Client: Which surface of the target does the binder cover?

Consultant: The target is a DUF167 domain-containing protein from Ferrimicrobium sp. The binder, a nanobody, lies across two helical stretches, a short strand and neighboring loops, where hydrophobic side chains mix with charged ones. Every structure and outcome here is an in silico prediction, with binding judged from a modelled interface rather than measured.

Client: Here is the target: MSEIDASLATMEDRTEEMVDLHVVVRPGRRIERLSRLSDGSLGVEVRARPIEGKANEATTALIAHVGGVPKSSVVLVAGPSARHKVVRVPKRCADRIHEVLPVVDIR

And the starting nanobody, numbered sequentially rather than by an antibody scheme: QVQLQESGGGLVQAGGSLRLSCAASGRTLGLLIMGWFRQAPGTEREFVAAISWLSGSTYYADSVKGRFTISIDKAKNTVYLQMNSLKPEDTAVYYCAADYTGDFDERPDYWGQGTQVTVSS

The two are predicted to dock like this:
């Protein structure tokens, strides 16, 4: 019974709504920061060096941490440049980020 | 939604040490940074130290570098400030603070009630 129940819960979780977040990444920063930009994208500052694999790992980890979801549920789905990426997350992650972070102006 | 409880303040002679604690409770999932500010009478509240919940990176005001050490016990949701070589000018109310973003040095969203530290000469 518990194994069948776990399988059903897993199938239901796999149908959870996912949303795409547009992300602007600044690697090599002194402090970690996540912010909501006025254009609707997500500003990400990470300490990781601008070696793409390292910055990508730090970006997904920071988003997952603030959004309160497992790192594995946050997927980098597009990154045509080192700074501009699309990250796919569970809707509850995006909702949590929007709940806890104010919109800021980036000058 | 996040509650911060400080402890460990008190009266100490110059050159002495104190260890402050700040326990976080409530809706702590996703907190990114915690740390300490202090305010002496007639002055503005000033940044003392902070630590990242995610990376463990530490940050210090120049006035306390080498004397104060911030640390974290993730299992207890608790941040510590070890204060050594205390001076009378360290006398202040020390406030624990926390935030979901790295904008900690401007204005954190969550504050404790403060604990008094008094350093006598």
């Amino acid at each position: 019974m518990s194994e069948i129940d776990a399988s059903l819960a897993t199938m239901e979780d796999r149908t959870e709504e996912m949303v795409d977040l547009h992300v602007v990444v600044r690697p090599g920063r002194r402090i970690e920061r996540l912010s909501r930009l006025s254009d609707g994208s997500l500003g990400v500052e990470v300490r990781a060096r601008p070696i793409e694999g390292k910055a990508n790992e730090a970006t997904t980890a920071l988003i997952a941490h603030v959004g309160g979801v497992p790192k594995s549920s946050v997927v980098l789905v597009a990154g045509p440049s080192a700074r501009h990426k699309v990250v796919r997350v569970p809707k509850r992650c995006a909702d949590r980020i929007h709940e806890v972070l104010p919109v800021v102006d980036i000058r | 939604q996040v509650q911060l409880q400080e402890s460990g303040g008190g009266l100490v002679q110059a050159g002495g040490s104190l260890r402050l604690s700040c326990a976080a409770s409530g809706r702590t999932l996703g907190l990114l940074i915690m740390g300490w500010f202090r305010q002496a009478p007639g002055t503005e509240r000033e940044f003392v130290a902070a630590i990242s919940w995610l990376s463990g990176s530490t940050y210090y005001a120049d006035s306390v570098k080498g004397r104060f050490t911030i640390s974290i016990d993730k299992a207890k949701n608790t941040v510590y400030l070890q204060m050594n070589s205390l001076k009378p000018e360290d006398t202040a109310v020390y406030y624990c603070a926390a935030d979901y973003t790295g904008d900690f040095d401007e204005r954190p969203d969550y504050w404790g009630q403060g604990t008094q530290v008094t350093v006598s000469s």

What does the first variant, G30→L with Y100→N, do?

Consultant: Predicted binding is weaker, and the variant finds no reliable pose. In the starting design, binder G30 in CDR1 grazes target H65 and V66, while Y100 in CDR3 hydrogen-bonds to target R96 and rests on V100. Either crowding or the missing ring could be responsible.

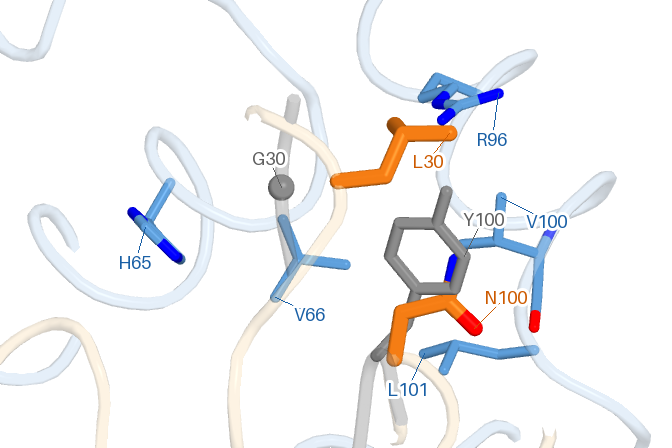
G30→L and Y100→N near target H65, V66, R96 and V100, with old side chains gray, new ones orange and target residues blue. These views use one predicted model apiece and draw its polar contacts as dashes; some don't hold up in repeat predictions, and the text doesn't count them.

Client: What about S57→F in CDR2?

Consultant: The calculation favors it, making it the current lead. Serine hydrogen-bonds to target R47, whereas phenylalanine packs against it, probably because a flat ring suits arginine's broad side chain. The gain comes despite binder T101 losing its hydrogen bond to the target's L34 backbone.

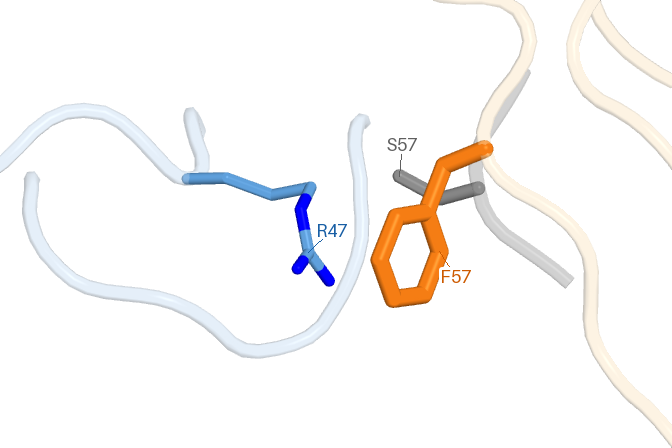
S57→F beside target R47.

Client: And L29→I with D109→Q?

Consultant: Predicted binding is stronger, so both join the current lead. Isoleucine in CDR1 keeps the backbone hydrogen bond to target R96 but gives up leucine's contact with G68. Glutamine in CDR3 brushes target V100, where aspartate has no lasting contact. Binder Y59 and T101 also gain hydrogen bonds to the target backbone, at R30 and L34. Neither mutation can be credited alone.

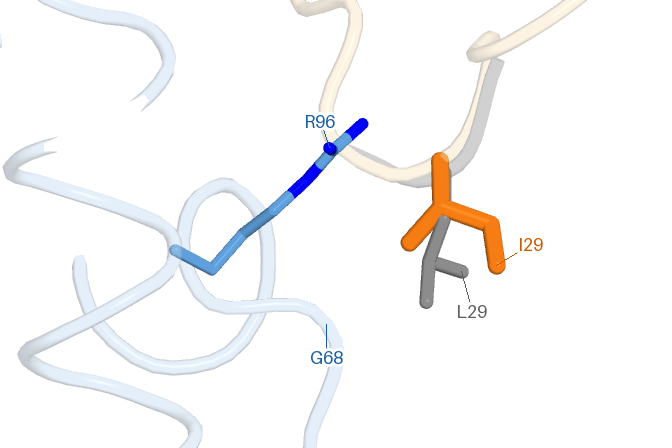
L29→I near target G68 and R96.

Client: How about Y100→L with D105→Y, both in CDR3?

Consultant: The prediction hardly moves, and the current lead stays. Leucine packs on target V100 as tyrosine does. The new Y105 lies against target I31, where aspartate only skims R30. Binder Q109 gains a bond to the target backbone while G102 loses one, so gains and losses may cancel.

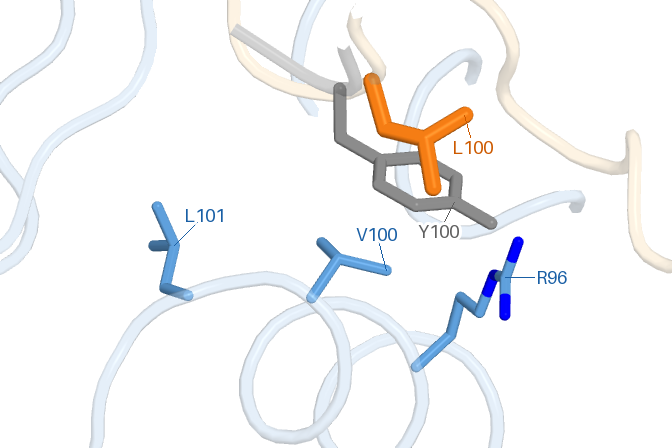
Y100→L near target R96, V100 and L101.

Client: What does S55→R do in CDR2?

Consultant: It is disfavored by the calculation. Serine's hydrogen bond to target E32 becomes a salt bridge, but binder S52 and L32 lose their own contacts with that glutamate. The long arginine seems to disrupt more than its charge repays.

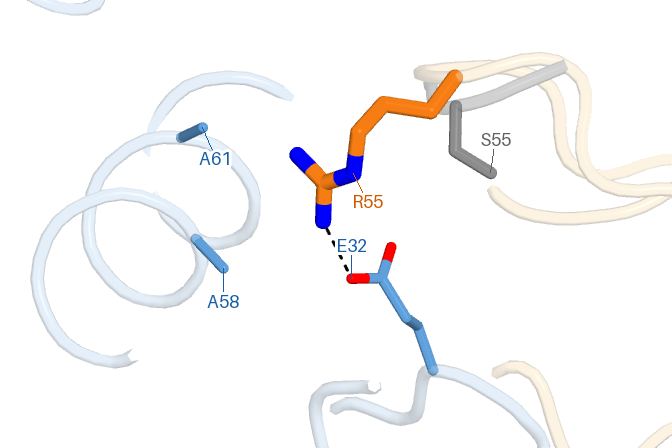
S55→R near target E32, A58 and A61.

Client: Suppose CDR1 takes I29→L, G30→S and L32→Q.

Consultant: Predicted binding is far weaker, with no dependable placement. Leucine at binder position 29 is already accommodated in the starting design, which points to the other two mutations. Serine adds bulk beside target H65 and V66, and polar glutamine replaces a leucine that packs on target E32 and L62.

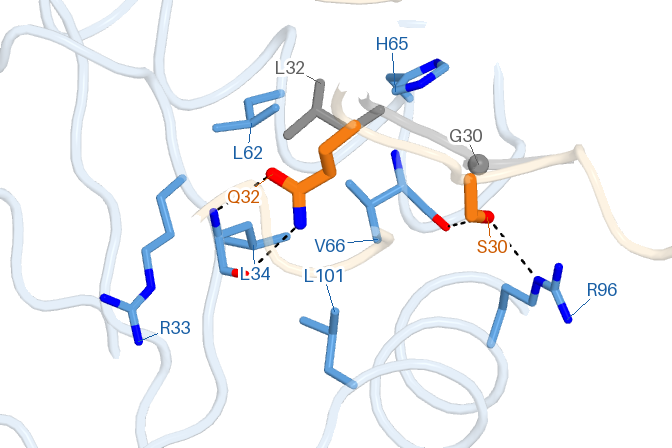
G30→S and L32→Q near target L62, H65 and V66.

Client: And R27→I with L32→Y, in the same loop?

Consultant: The calculation strongly disfavors the pair and settles on no clear pose. In the current lead, R27 forms a salt bridge with target E99 and a backbone hydrogen bond to R96, despite that residue's like charge. Isoleucine cannot form the bridge, and tyrosine may be too large beside target L62.

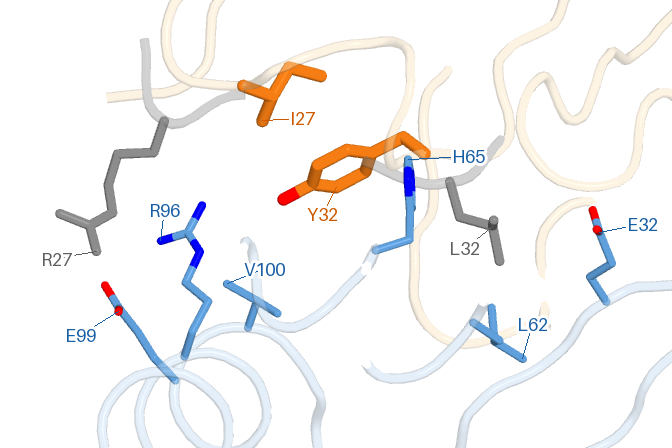
R27→I and L32→Y near target E32, L62, R96 and E99.

Client: How does S52→M fare in CDR2?

Consultant: Much weaker binding is predicted. Methionine touches target E32 but cannot replace serine's hydrogen bond, and binder L32 and G102 lose their contacts with E32 too. That carboxylate appears to need a small hydrogen-bond donor here.

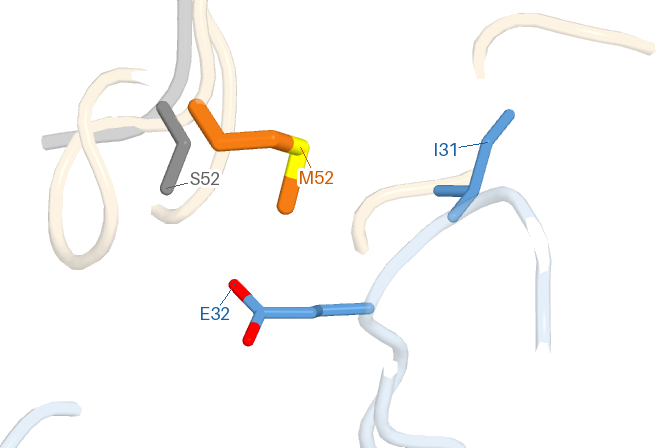
S52→M beside target I31 and E32.

Client: What about G30→Y by itself?

Consultant: It is heavily disfavored, and no convincing complex emerges. Glycine's light contact with target H65 and V66 may mean there is little room for a side chain, or the loop may need glycine's backbone freedom.

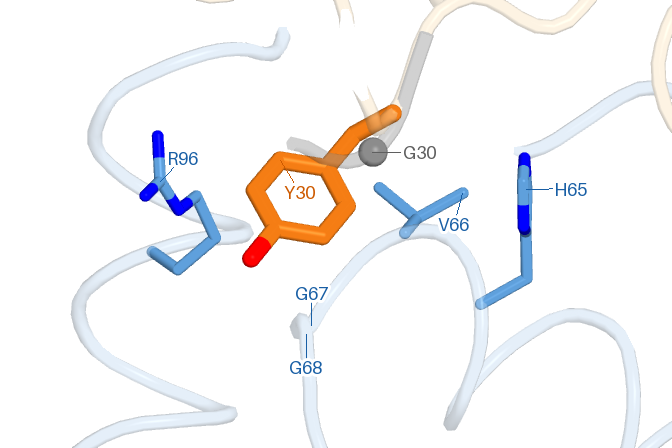
G30→Y near target H65, V66, G67 and G68.

Client: What happens with R27→W, I29→V and L54→I?

Consultant: Predicted binding drops sharply. Tryptophan spreads over target R96, E99 and V100, and valine touches R96, but the E99 salt bridge and both backbone hydrogen bonds to R96 disappear. In CDR2, isoleucine keeps leucine's contacts with target L62 and H65. The lost polar anchors are a plausible cause, though the mutations are not separated.

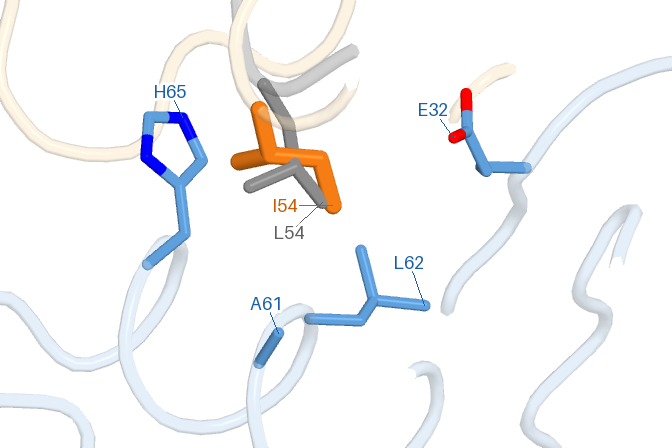
L54→I near target A61, L62 and H65.

Client: And Y100→F alone?

Consultant: This one is favored by the calculation and becomes the current lead. Both rings pack on target V100, so dropping the hydroxyl may suit that hydrophobic spot. Binder T101 now pairs backbone to backbone with target L34, and Q109 bonds to the target's V100 backbone, while G102 and D103 lose contacts. The earlier leucine variant shifts similarly without a gain, so these changes are not the whole explanation.

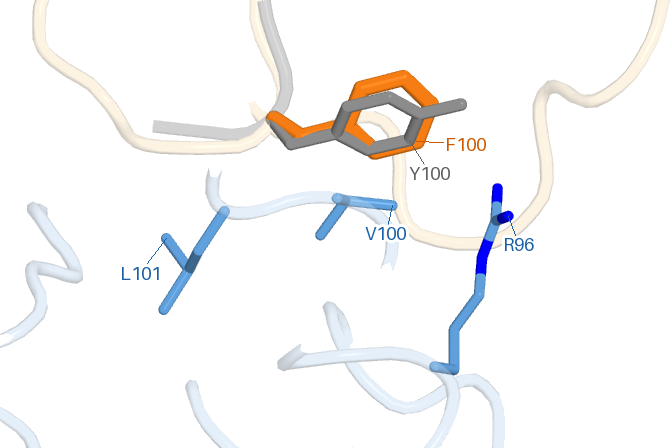
Y100→F near target R96, V100 and L101.

Client: What about S55→T?

Consultant: Predicted binding weakens. Threonine keeps the hydrogen bond to target E32 and adds packing, so the contacts do not explain the decline. With arginine also disfavored, this position may prefer serine's small size.

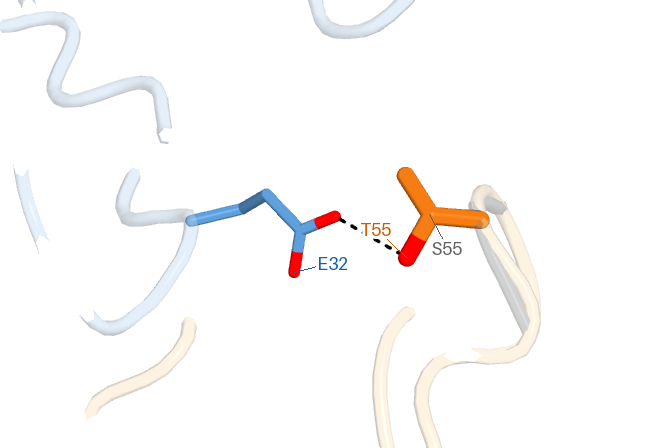
S55→T beside target E32.

Client: And D103→S in CDR3?

Consultant: The calculation is essentially indifferent, so the current lead stands. Both residues make only glancing contact with target R33, suggesting that aspartate's charge contributes little here. Binder D105 loses a salt bridge to target R30 at no evident cost.

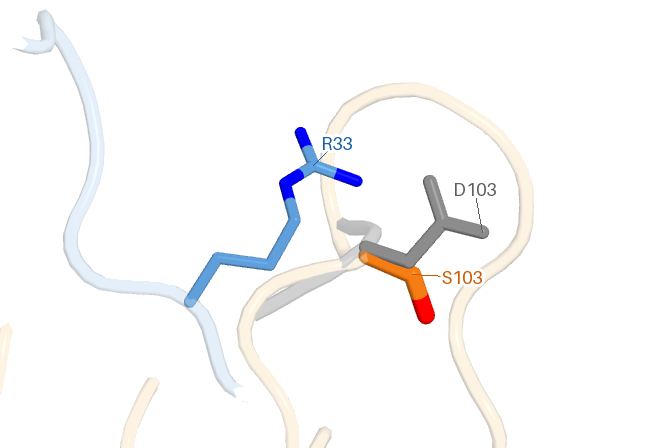
D103→S beside target R33.

Client: How do T28→E in CDR1 and R107→Y in CDR3 fare?

Consultant: They give far weaker predicted binding. Threonine just reaches target R96, but glutamate holds no contact, and neither residue at binder position 107 engages the target. The effect may be indirect: binder L32 and S52 let go of target E32, and D105 of R30, despite some new packing elsewhere.

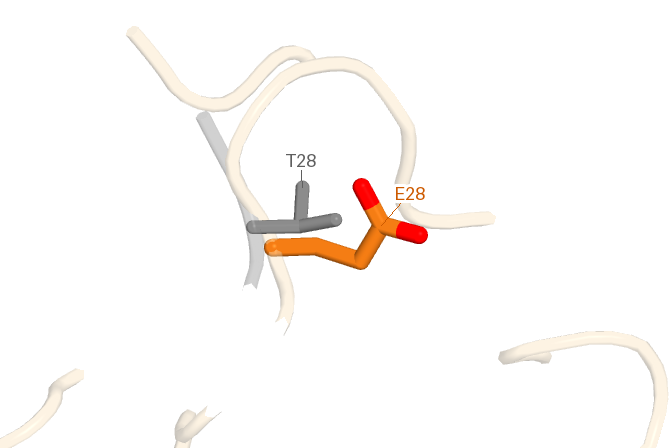
Close-up of T28→E, with no target residue near enough to draw.

Client: What about L32→K with T101→Y?

Consultant: The pair is strongly disfavored, leaving the pose uncertain. Lysine brings a charge to the contact with hydrophobic target L62. Tyrosine replaces a compact CDR3 threonine that packs on target L101 and pairs with the L34 backbone. Either could spoil the fit.

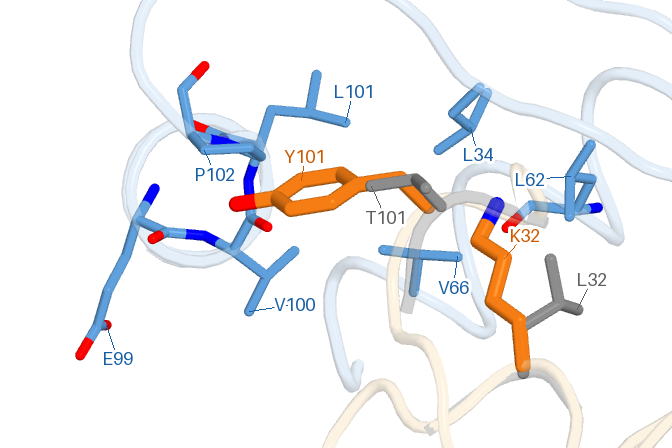
L32→K and T101→Y near target L34, L62, V66 and L101.

Client: And I33→V, D103→E and F104→I?

Consultant: Stronger binding is predicted, and all three enter the current lead. Glutamate, one carbon longer than aspartate, forms a salt bridge with target R33. Isoleucine at binder position 104 packs on target I31, which phenylalanine does not steadily reach. Binder position 33 in CDR1 stays out of contact. Both new CDR3 contacts make chemical sense, but their shares are unknown.

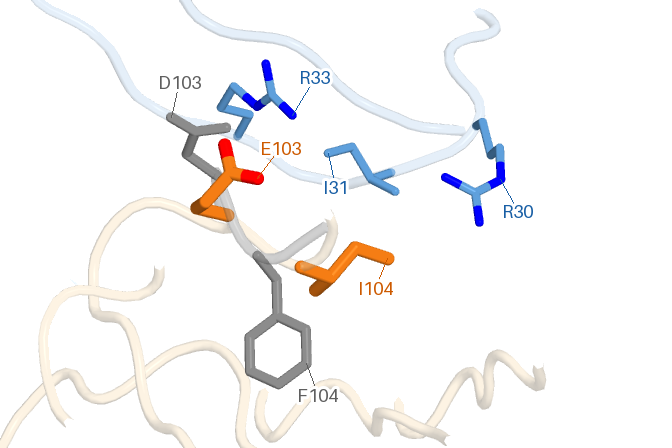
D103→E and F104→I near target R30, I31 and R33.

Client: What comes of L32→F, S52→I and T101→G?

Consultant: Predicted binding falls steeply, with no trustworthy pose. Phenylalanine enlarges a leucine fitted against target E32, L62 and V66. Isoleucine removes a hydroxyl bonded to target E32, and glycine removes the side chain resting on target L101. Any of these could contribute.

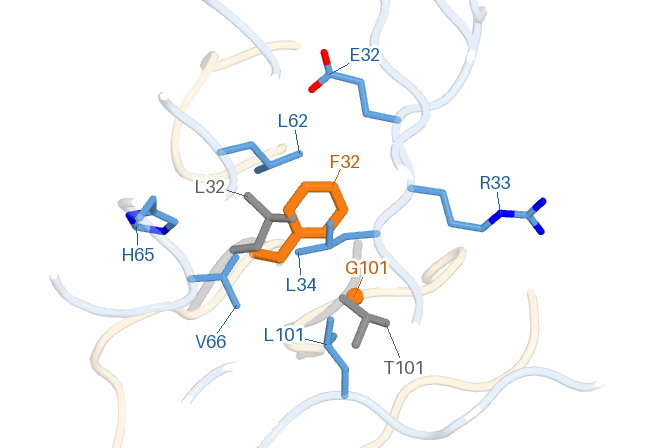
L32→F and T101→G near target E32, L34, L62 and L101.

Client: How about M34→Q in CDR1 with D99→N in CDR3?

Consultant: The calculation favors them, and the current lead takes both. Neither position has a steady target contact before or after. Binder E103 adds packing on target R33, while L32 loses its packing on target E32. An effect on loop shape is possible, but the contacts give no clear reason.

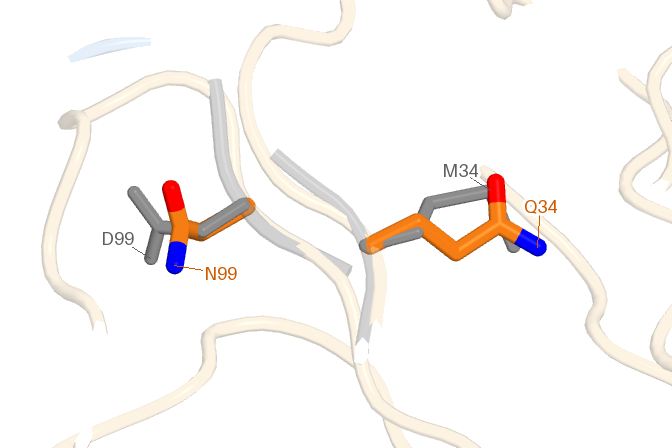
Close-up of M34→Q and D99→N, with no target residue near enough to draw.

Client: And G30→S with F57→K?

Consultant: Predicted binding is much weaker, and no stable placement is found. Serine replaces the glycine beside target H65 and V66, while lysine swaps the ring on target R47 for a like charge. Crowding, repulsion or both may be at work.

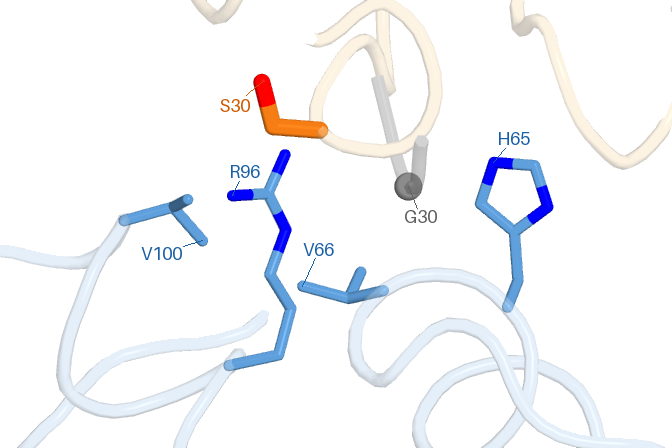
G30→S near target H65, V66, R96 and V100.

Client: Which design comes out best overall?

Consultant: The one carrying L29→I, I33→V, M34→Q, S57→F, D99→N, Y100→F, D103→E, F104→I and D109→Q. Its predicted binding is far stronger than the starting design's, and its interface is modelled with confidence.

Its sequence is: QVQLQESGGGLVQAGGSLRLSCAASGRTIGLLVQGWFRQAPGTEREFVAAISWLSGFTYYADSVKGRFTISIDKAKNTVYLQMNSLKPEDTAVYYCAANFTGEIDERPQYWGQGTQVTVSS

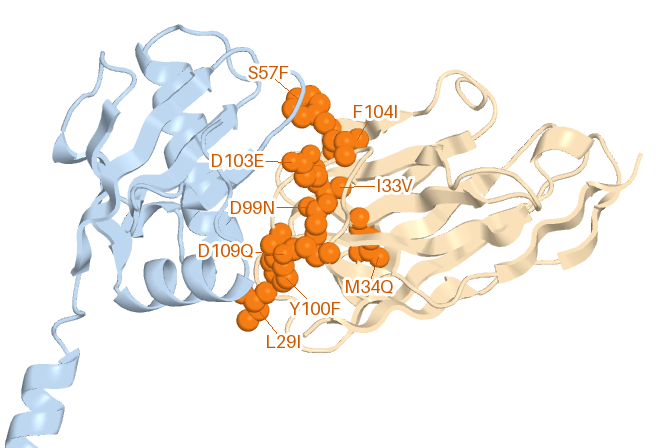
The final complex, with the target pale blue, the binder pale orange and side chains that differ from the start as orange spheres.

Client: So what does this target want from a binder?

Consultant: The predictions favor hydrophobic packing framed by well-placed polar contacts. On the helices, binder L32 and L54 cover target L62, F100 covers target R96 and V100, and R27 pairs with target E99. Binder backbone bonds at positions 27, 29 and 31 hold target R96 and H65.

On the strand and loops, they favor small serines at binder positions 52 and 55 for target E32, and a ring at 57 for target R47. Binder T101 meets target L34 and L101, Y59 and I104 cover target I31, and acidic E103 and D105 pair with target R33 and R30.

They disfavor enlarging either serine or putting tyrosine in place of binder G30. Every variant replacing binder R27, G30, L32 or T101 has weaker predicted binding, though mostly with other mutations present. An added salt bridge or extra packing is not reliably favored, especially when it costs existing hydrogen bonds.